# Side chains at a minibinder's interface with a Crp-type protein

Our target is an HTH Crp-type domain-containing protein from Bacillota: MALTSADERFLSETLSFWKDLTQGQKDNLKQIIVRKQFVAGEAMHSGSENCSGLFLLHTGQVRAYIISETGKEITLYRLFERDVCIFSASCMMKNISFDIFVEVEKETEAYLIPTAVFRKLSLESLPAQVFTNNLMASRFSDVMWIMEQALFTSLDKRLAGFLLEQLVIDGNDKLTITHEKIANHLGTAREVVTRMLKYFQMEGMVSLNRGTIDILDEKKLKDLVED

We start from this 81-residue minibinder: GIAEEFILRLADLIQQHVDPDNRDAQQAFRDFRRAVREREPEEAQRKLNEIIGHALEAFGDPERVLIARALANFLLGHAFN

Modelled complex:
Amino acid sequence: MALTSADERFLSETLSFWKDLTQGQKDNLKQIIVRKQFVAGEAMHSGSENCSGLFLLHTGQVRAYIISETGKEITLYRLFERDVCIFSASCMMKNISFDIFVEVEKETEAYLIPTAVFRKLSLESLPAQVFTNNLMASRFSDVMWIMEQALFTSLDKRLAGFLLEQLVIDGNDKLTITHEKIANHLGTAREVVTRMLKYFQMEGMVSLNRGTIDILDEKKLKDLVED
Amino acid sequence: GIAEEFILRLADLIQQHVDPDNRDAQQAFRDFRRAVREREPEEAQRKLNEIIGHALEAFGDPERVLIARALANFLLGHAFN
């Protein structure tokens, strides 16, 4: 049914083009946009086989990743509250020889704008076209950064950078992310991550405890990344 | 499009780390850029694999090259849409 006024406030704050839409366009979107809920580990998008549309994250956290020919996952970027997932509308990007995946990391609530609706809106609204182009440019810039890291940055620096990023995301120096999940983010094996973390522990950067990785020396991790 | 610009920037990034006197590699980069601009997906894919092979020789780490290839294929797929 129709979205509430609280839902519309979220849409207007998340979609920069909302204020430029006609009342008819707004009314149509409010009738068509639906709320979706996902549990941790659930796929929000699985390659090009499903074409749901744009997801606007209300709460939660997801990651976009690719899978190499040998089955290793490599995280491209993560999305949080008020971020927009555009690759869940992958049918707009036909003839892709390589699939992108979107996995839910924490219980997530999102709004869905179906692909056909958004495509029509983009044809009718220059601000919506600009929004889409800027969003795509940002996502490709994220991919270029991961590419640059993968090609030219050693794994110890990438791990240190990941731990610093996770510290900010969690807001807590006791990280509960598993070694396996870290490996999936970095495109490496769990055993490699474990060995590297043990080295970081020997160097006083972290403490490996039951179920946690405690950050002990943030400065030393930063120095390693900035070498 | 936007994706085309990013895949061409990727080629530039890889080329910076390949011996400029390697004639085969430099020709492969030129051929790749031409295939992308002329929208020849099969030729672009073949040349992408070729330039990644030169990156493997330069870096000596096959895992990094496999990751780079996966990401490059993602960008290349978008360049033709």

The site centres on a largely hydrophobic helical stretch of the target, including F140, M144, M147, L151 and F152, flanked by strands and loops. The binder meets it mainly with helices 1 and 4.

All structures here are computed, and each change in binding reflects a model's assessment of the predicted interface, not a measurement. We compare each mutant with the template, meaning the best design so far.

## Helix 1 and the target's methionines

Let's begin with R9I, where the binder's arginine only grazes target M144. This mutant is expected to be a far weaker binder. It cannot be placed reliably on the target, so we have no contacts to explain why.

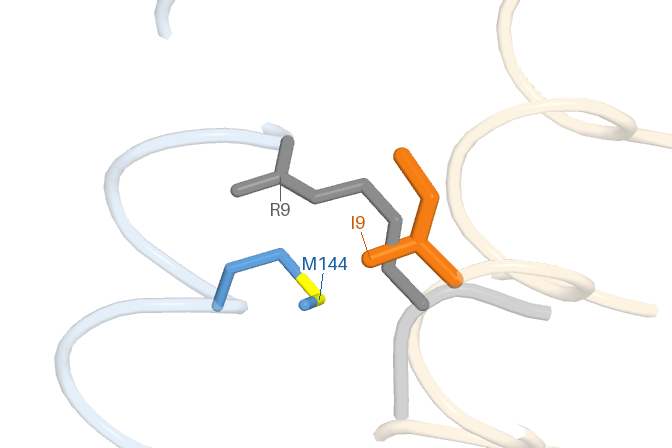
R9I beside target M144, with the old side chain gray, the new one orange and the target's residues blue. The close-ups each come from a single predicted structure, whose polar contacts are dashed; the text counts only contacts that most of the models share.

Next door, L10A shortens a leucine that rests against target M144 and M147. The mutation is expected to enhance affinity greatly, and it enters the template. Alanine keeps both contacts, while binder L13 now reaches the same methionines and binder Q16 meets target F152. The smaller side chain probably lets the helix settle closer.

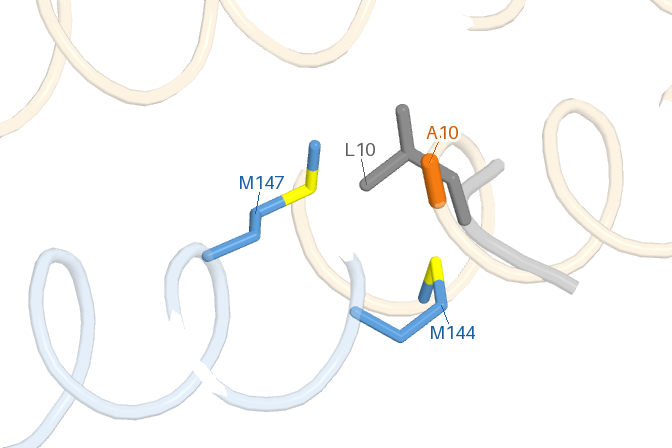
L10A with target M144 and M147.

A3M lengthens an alanine lying against target F140. Here we expect a large drop in affinity. No dependable binding arrangement emerges, perhaps because methionine has too little room, and we keep alanine.

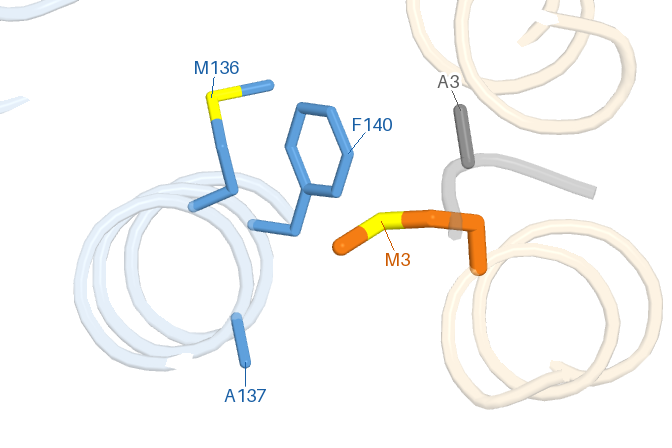
A3M near target M136, A137 and F140.

## The binder's C-terminal end

F80S replaces a loop phenylalanine that just brushes target N95. A much weaker binder is predicted. Serine finds no lasting partner, and binder N73 loses target F98, though these small shifts hardly explain so large an effect.

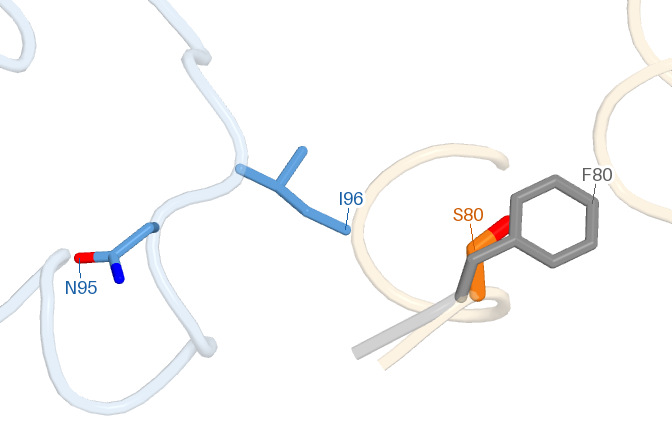
F80S beside target N95 and I96.

On helix 4, G77Y puts a ring where glycine skims target N95, I96 and S97. Affinity is expected to stay about the same, so glycine remains. Tyrosine nestles against target M93, I96 and F98, but binder N73, F74 and H78 each give up a contact. The gains and losses may cancel.

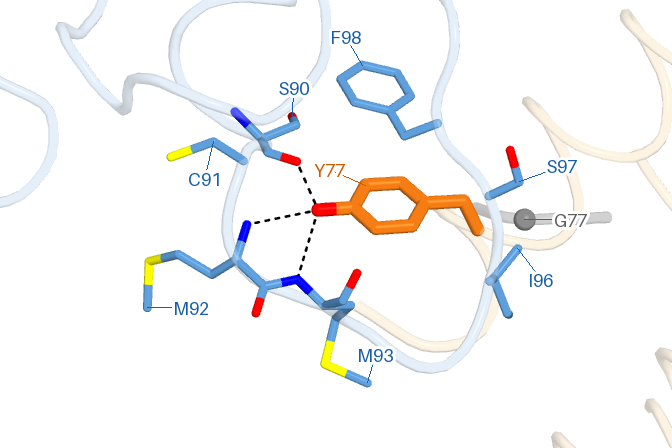
G77Y among target M93, I96, S97 and F98.

Now take F80D, at the phenylalanine that lightly touches target N95. We expect essentially unchanged affinity and leave the template alone. Aspartate hydrogen-bonds to target N95, which may compensate for the missing ring in a way serine does not.

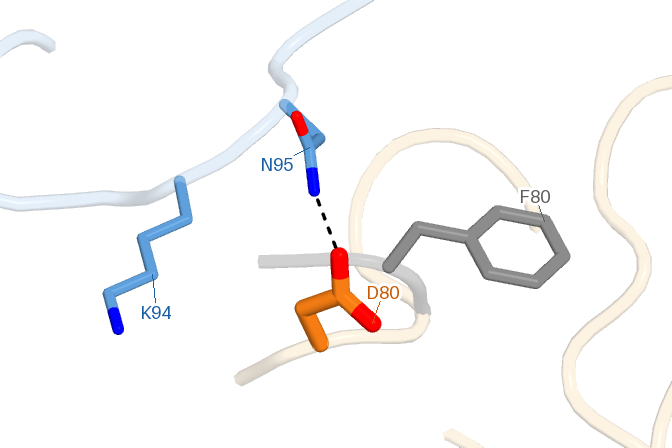
F80D with target K94 and N95.

## Along the face of helix 1

F6W enlarges a ring seated among target A137, F140, S141 and M144. This is expected to reduce affinity sharply. Tryptophan keeps all those partners but A137, while binder Q16, I67 and F74 lose contacts farther away. I would infer that the extra bulk disturbs the seating of both helices.

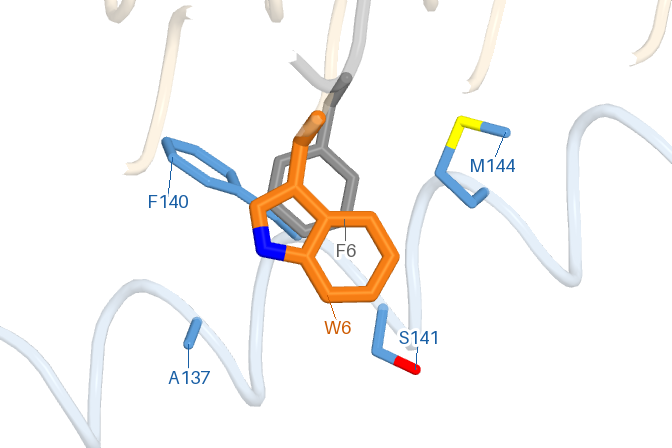
F6W against target A137, F140, S141 and M144.

With H17R, we exchange a histidine that leans on target F152. The mutant is expected to be a stronger binder and becomes our template. Arginine touches the same residue, so no new partner explains the gain, although its long, flat-tipped side chain may cover the aromatic ring better.

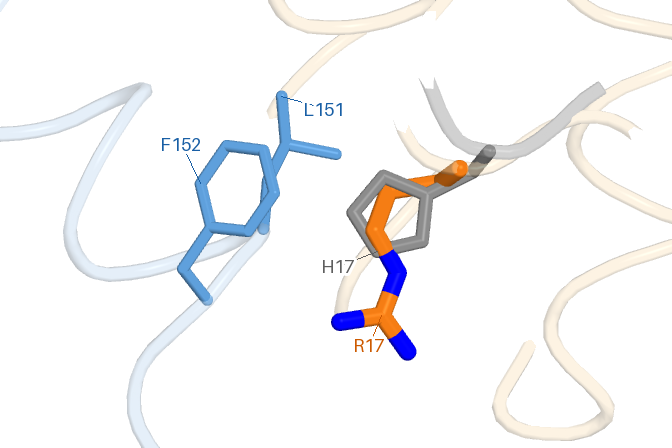
H17R beside target L151 and F152.

L13V trims a leucine spanning target M144, M147, E148 and F152. Predicted affinity falls steeply, and leucine stays. Valine holds target E148 and F152 but loses both methionines, suggesting that in this template it is too short to reach them.

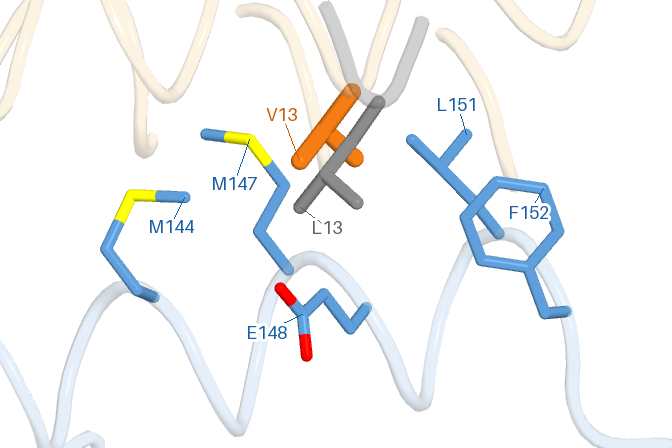
L13V with target M144, M147, E148 and F152.

## Helix 4 and its neighbours

L66D introduces a charge where leucine has no consistent contact with the target. It is expected to enhance affinity, so we carry it forward. Aspartate hydrogen-bonds to target S68 and T70. A carboxylate is a good acceptor for such hydroxyl-bearing residues, which probably turns an idle position into an anchor.

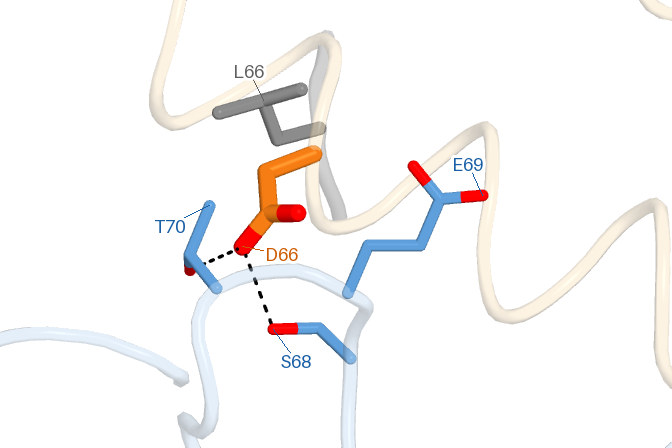
L66D near target S68, E69 and T70.

F59M+L71A changes two positions together. On binder helix 3, F59 touches target L151, while on helix 4, L71 sits against target V143, I146 and M147. We expect a stronger binder, and both mutations join the template. Methionine keeps target L151, alanine retains only target M147, and binder R17 and R64 gain contacts with target L151 and A150, respectively. Less bulk may allow a closer fit, but we cannot credit either mutation alone.

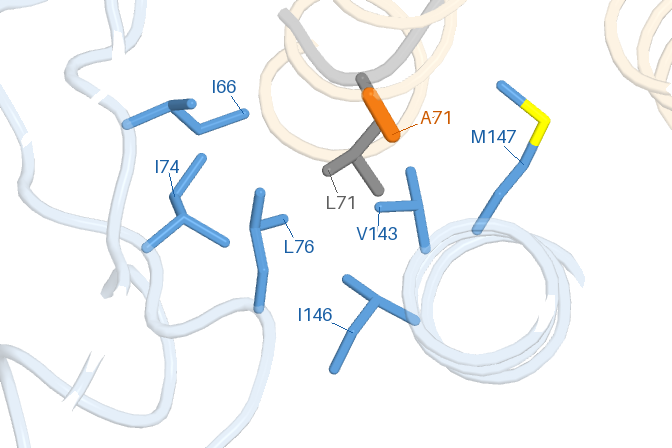
L71A facing target V143, I146 and M147.

R64D reverses a charge. The binder's arginine hydrogen-bonds to the backbone of target A150 and L151, yet lies near the positive charge of target R158. The swap is expected to reduce affinity. Aspartate does form a salt bridge with target R158, but the backbone bonds disappear, and they apparently matter more than the charge pairing.

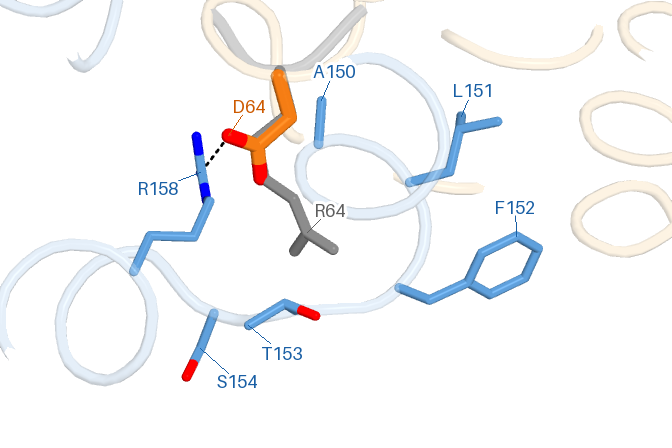
R64D with target A150, L151 and R158.

One turn along, I67R replaces an isoleucine tucked against target I74, A150 and G187. The prediction is a weaker binder. Arginine keeps target I74 and bonds to the backbone of target L186, but it also approaches target R158. Repulsion and lost hydrophobic packing could both contribute.

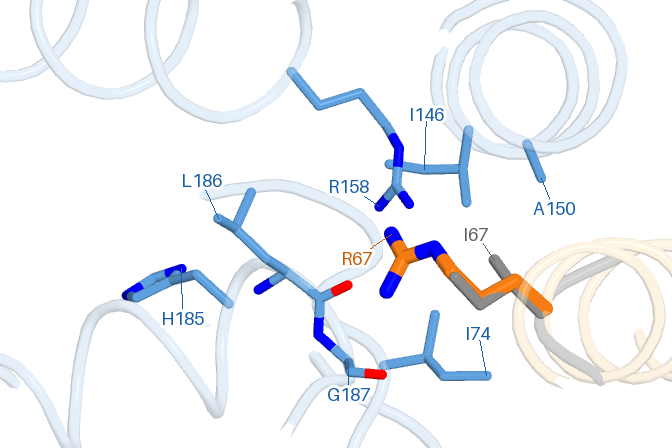
I67R among target I74, A150, R158 and L186.

In D66S+L75Y, we alter the aspartate bonded to target S68 and T70, along with a leucine resting on target F140 and V143. Together they are expected to reduce affinity. Serine makes only glancing contact with target S68 and E69, while tyrosine adds packing against target M144 and bonds to the backbone of target F140 and M144. The lost aspartate bonds may outweigh those additions, though we cannot separate the two effects.

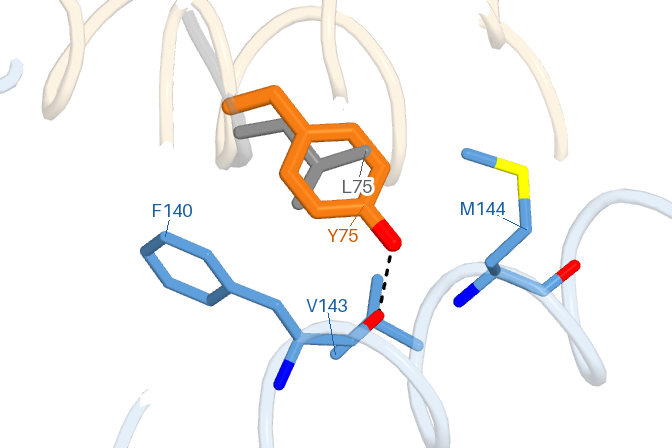
L75Y against target F140, V143 and M144.

What about D66Y, which puts a ring in place of that same partner of target S68 and T70? This mutant is expected to bind more weakly, so aspartate stays. Tyrosine touches target T70 but makes neither hydrogen bond, supporting the idea that this spot rewards polar bonding over bulk.

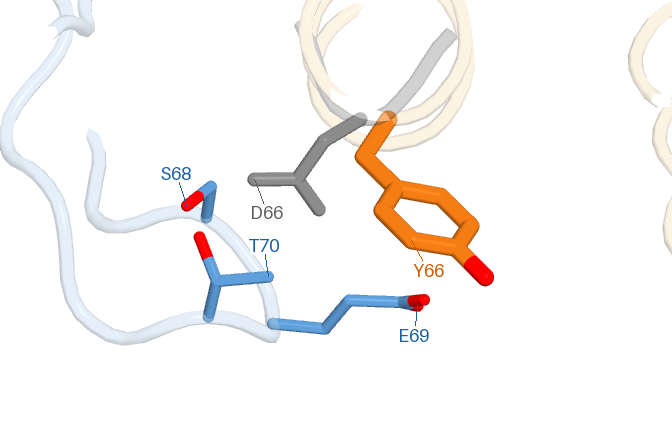
D66Y beside target S68, E69 and T70.

## The middle of helix 1

Consider L13V in the current template, where leucine contacts target M144, E148 and F152. Little change in affinity is expected, and we retain leucine. Valine now reaches target M147 as well as E148 and F152, while binder I14 and L75 pick up target M147 and M144, respectively. Both methionines stay covered, which may be why a previously costly mutation is tolerated here. A mutation's predicted effect depends on its surroundings.

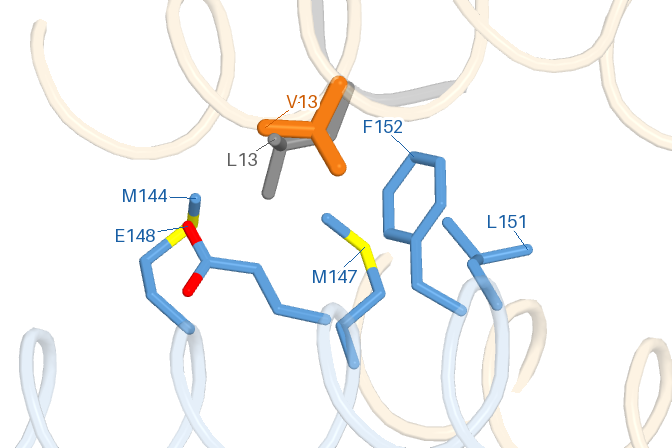
L13V near target M144, M147, E148 and F152.

## The interface as a whole

The best design carries L10A+H17R+F59M+L66D+L71A. Its interface is confidently predicted, and it is expected to be a far stronger binder than the starting design.

Here is its sequence: GIAEEFILRAADLIQQRVDPDNRDAQQAFRDFRRAVREREPEEAQRKLNEIIGHALEAMGDPERVDIARAAANFLLGHAFN

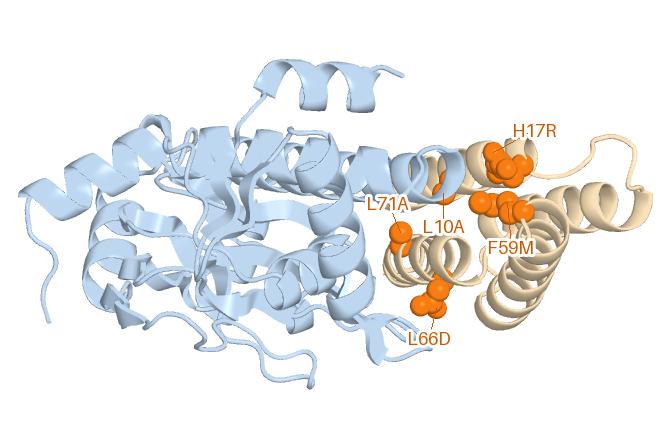
The final complex, with the target pale blue, the binder pale orange and side chains that differ from the start as orange spheres.

So what does this target want from a binder? The predictions favor a closely fitted hydrophobic centre. Binder I2, F6, L13 and L75 lie along the target's helical stretch, F74 and I67 link it to the neighbouring strands and loops, and H78 meets target F87 and F140. Between these larger side chains, alanine is favored at binder positions 3 and 10, and at 71 when paired with M59.

Around that centre, they favor specific polar side chains: binder R17 against target L151 and F152, R64 bonding to the target's backbone, and D66 bonding to target S68 and T70.

They disfavor extra bulk at binder positions 3 and 6, isoleucine at 9, arginine at 67 and serine at 80, and they tolerate valine at 13 only where the target's methionines stay covered. They also argue against giving up the hydrogen bonds at binder positions 64 and 66, even for a salt bridge or a larger side chain.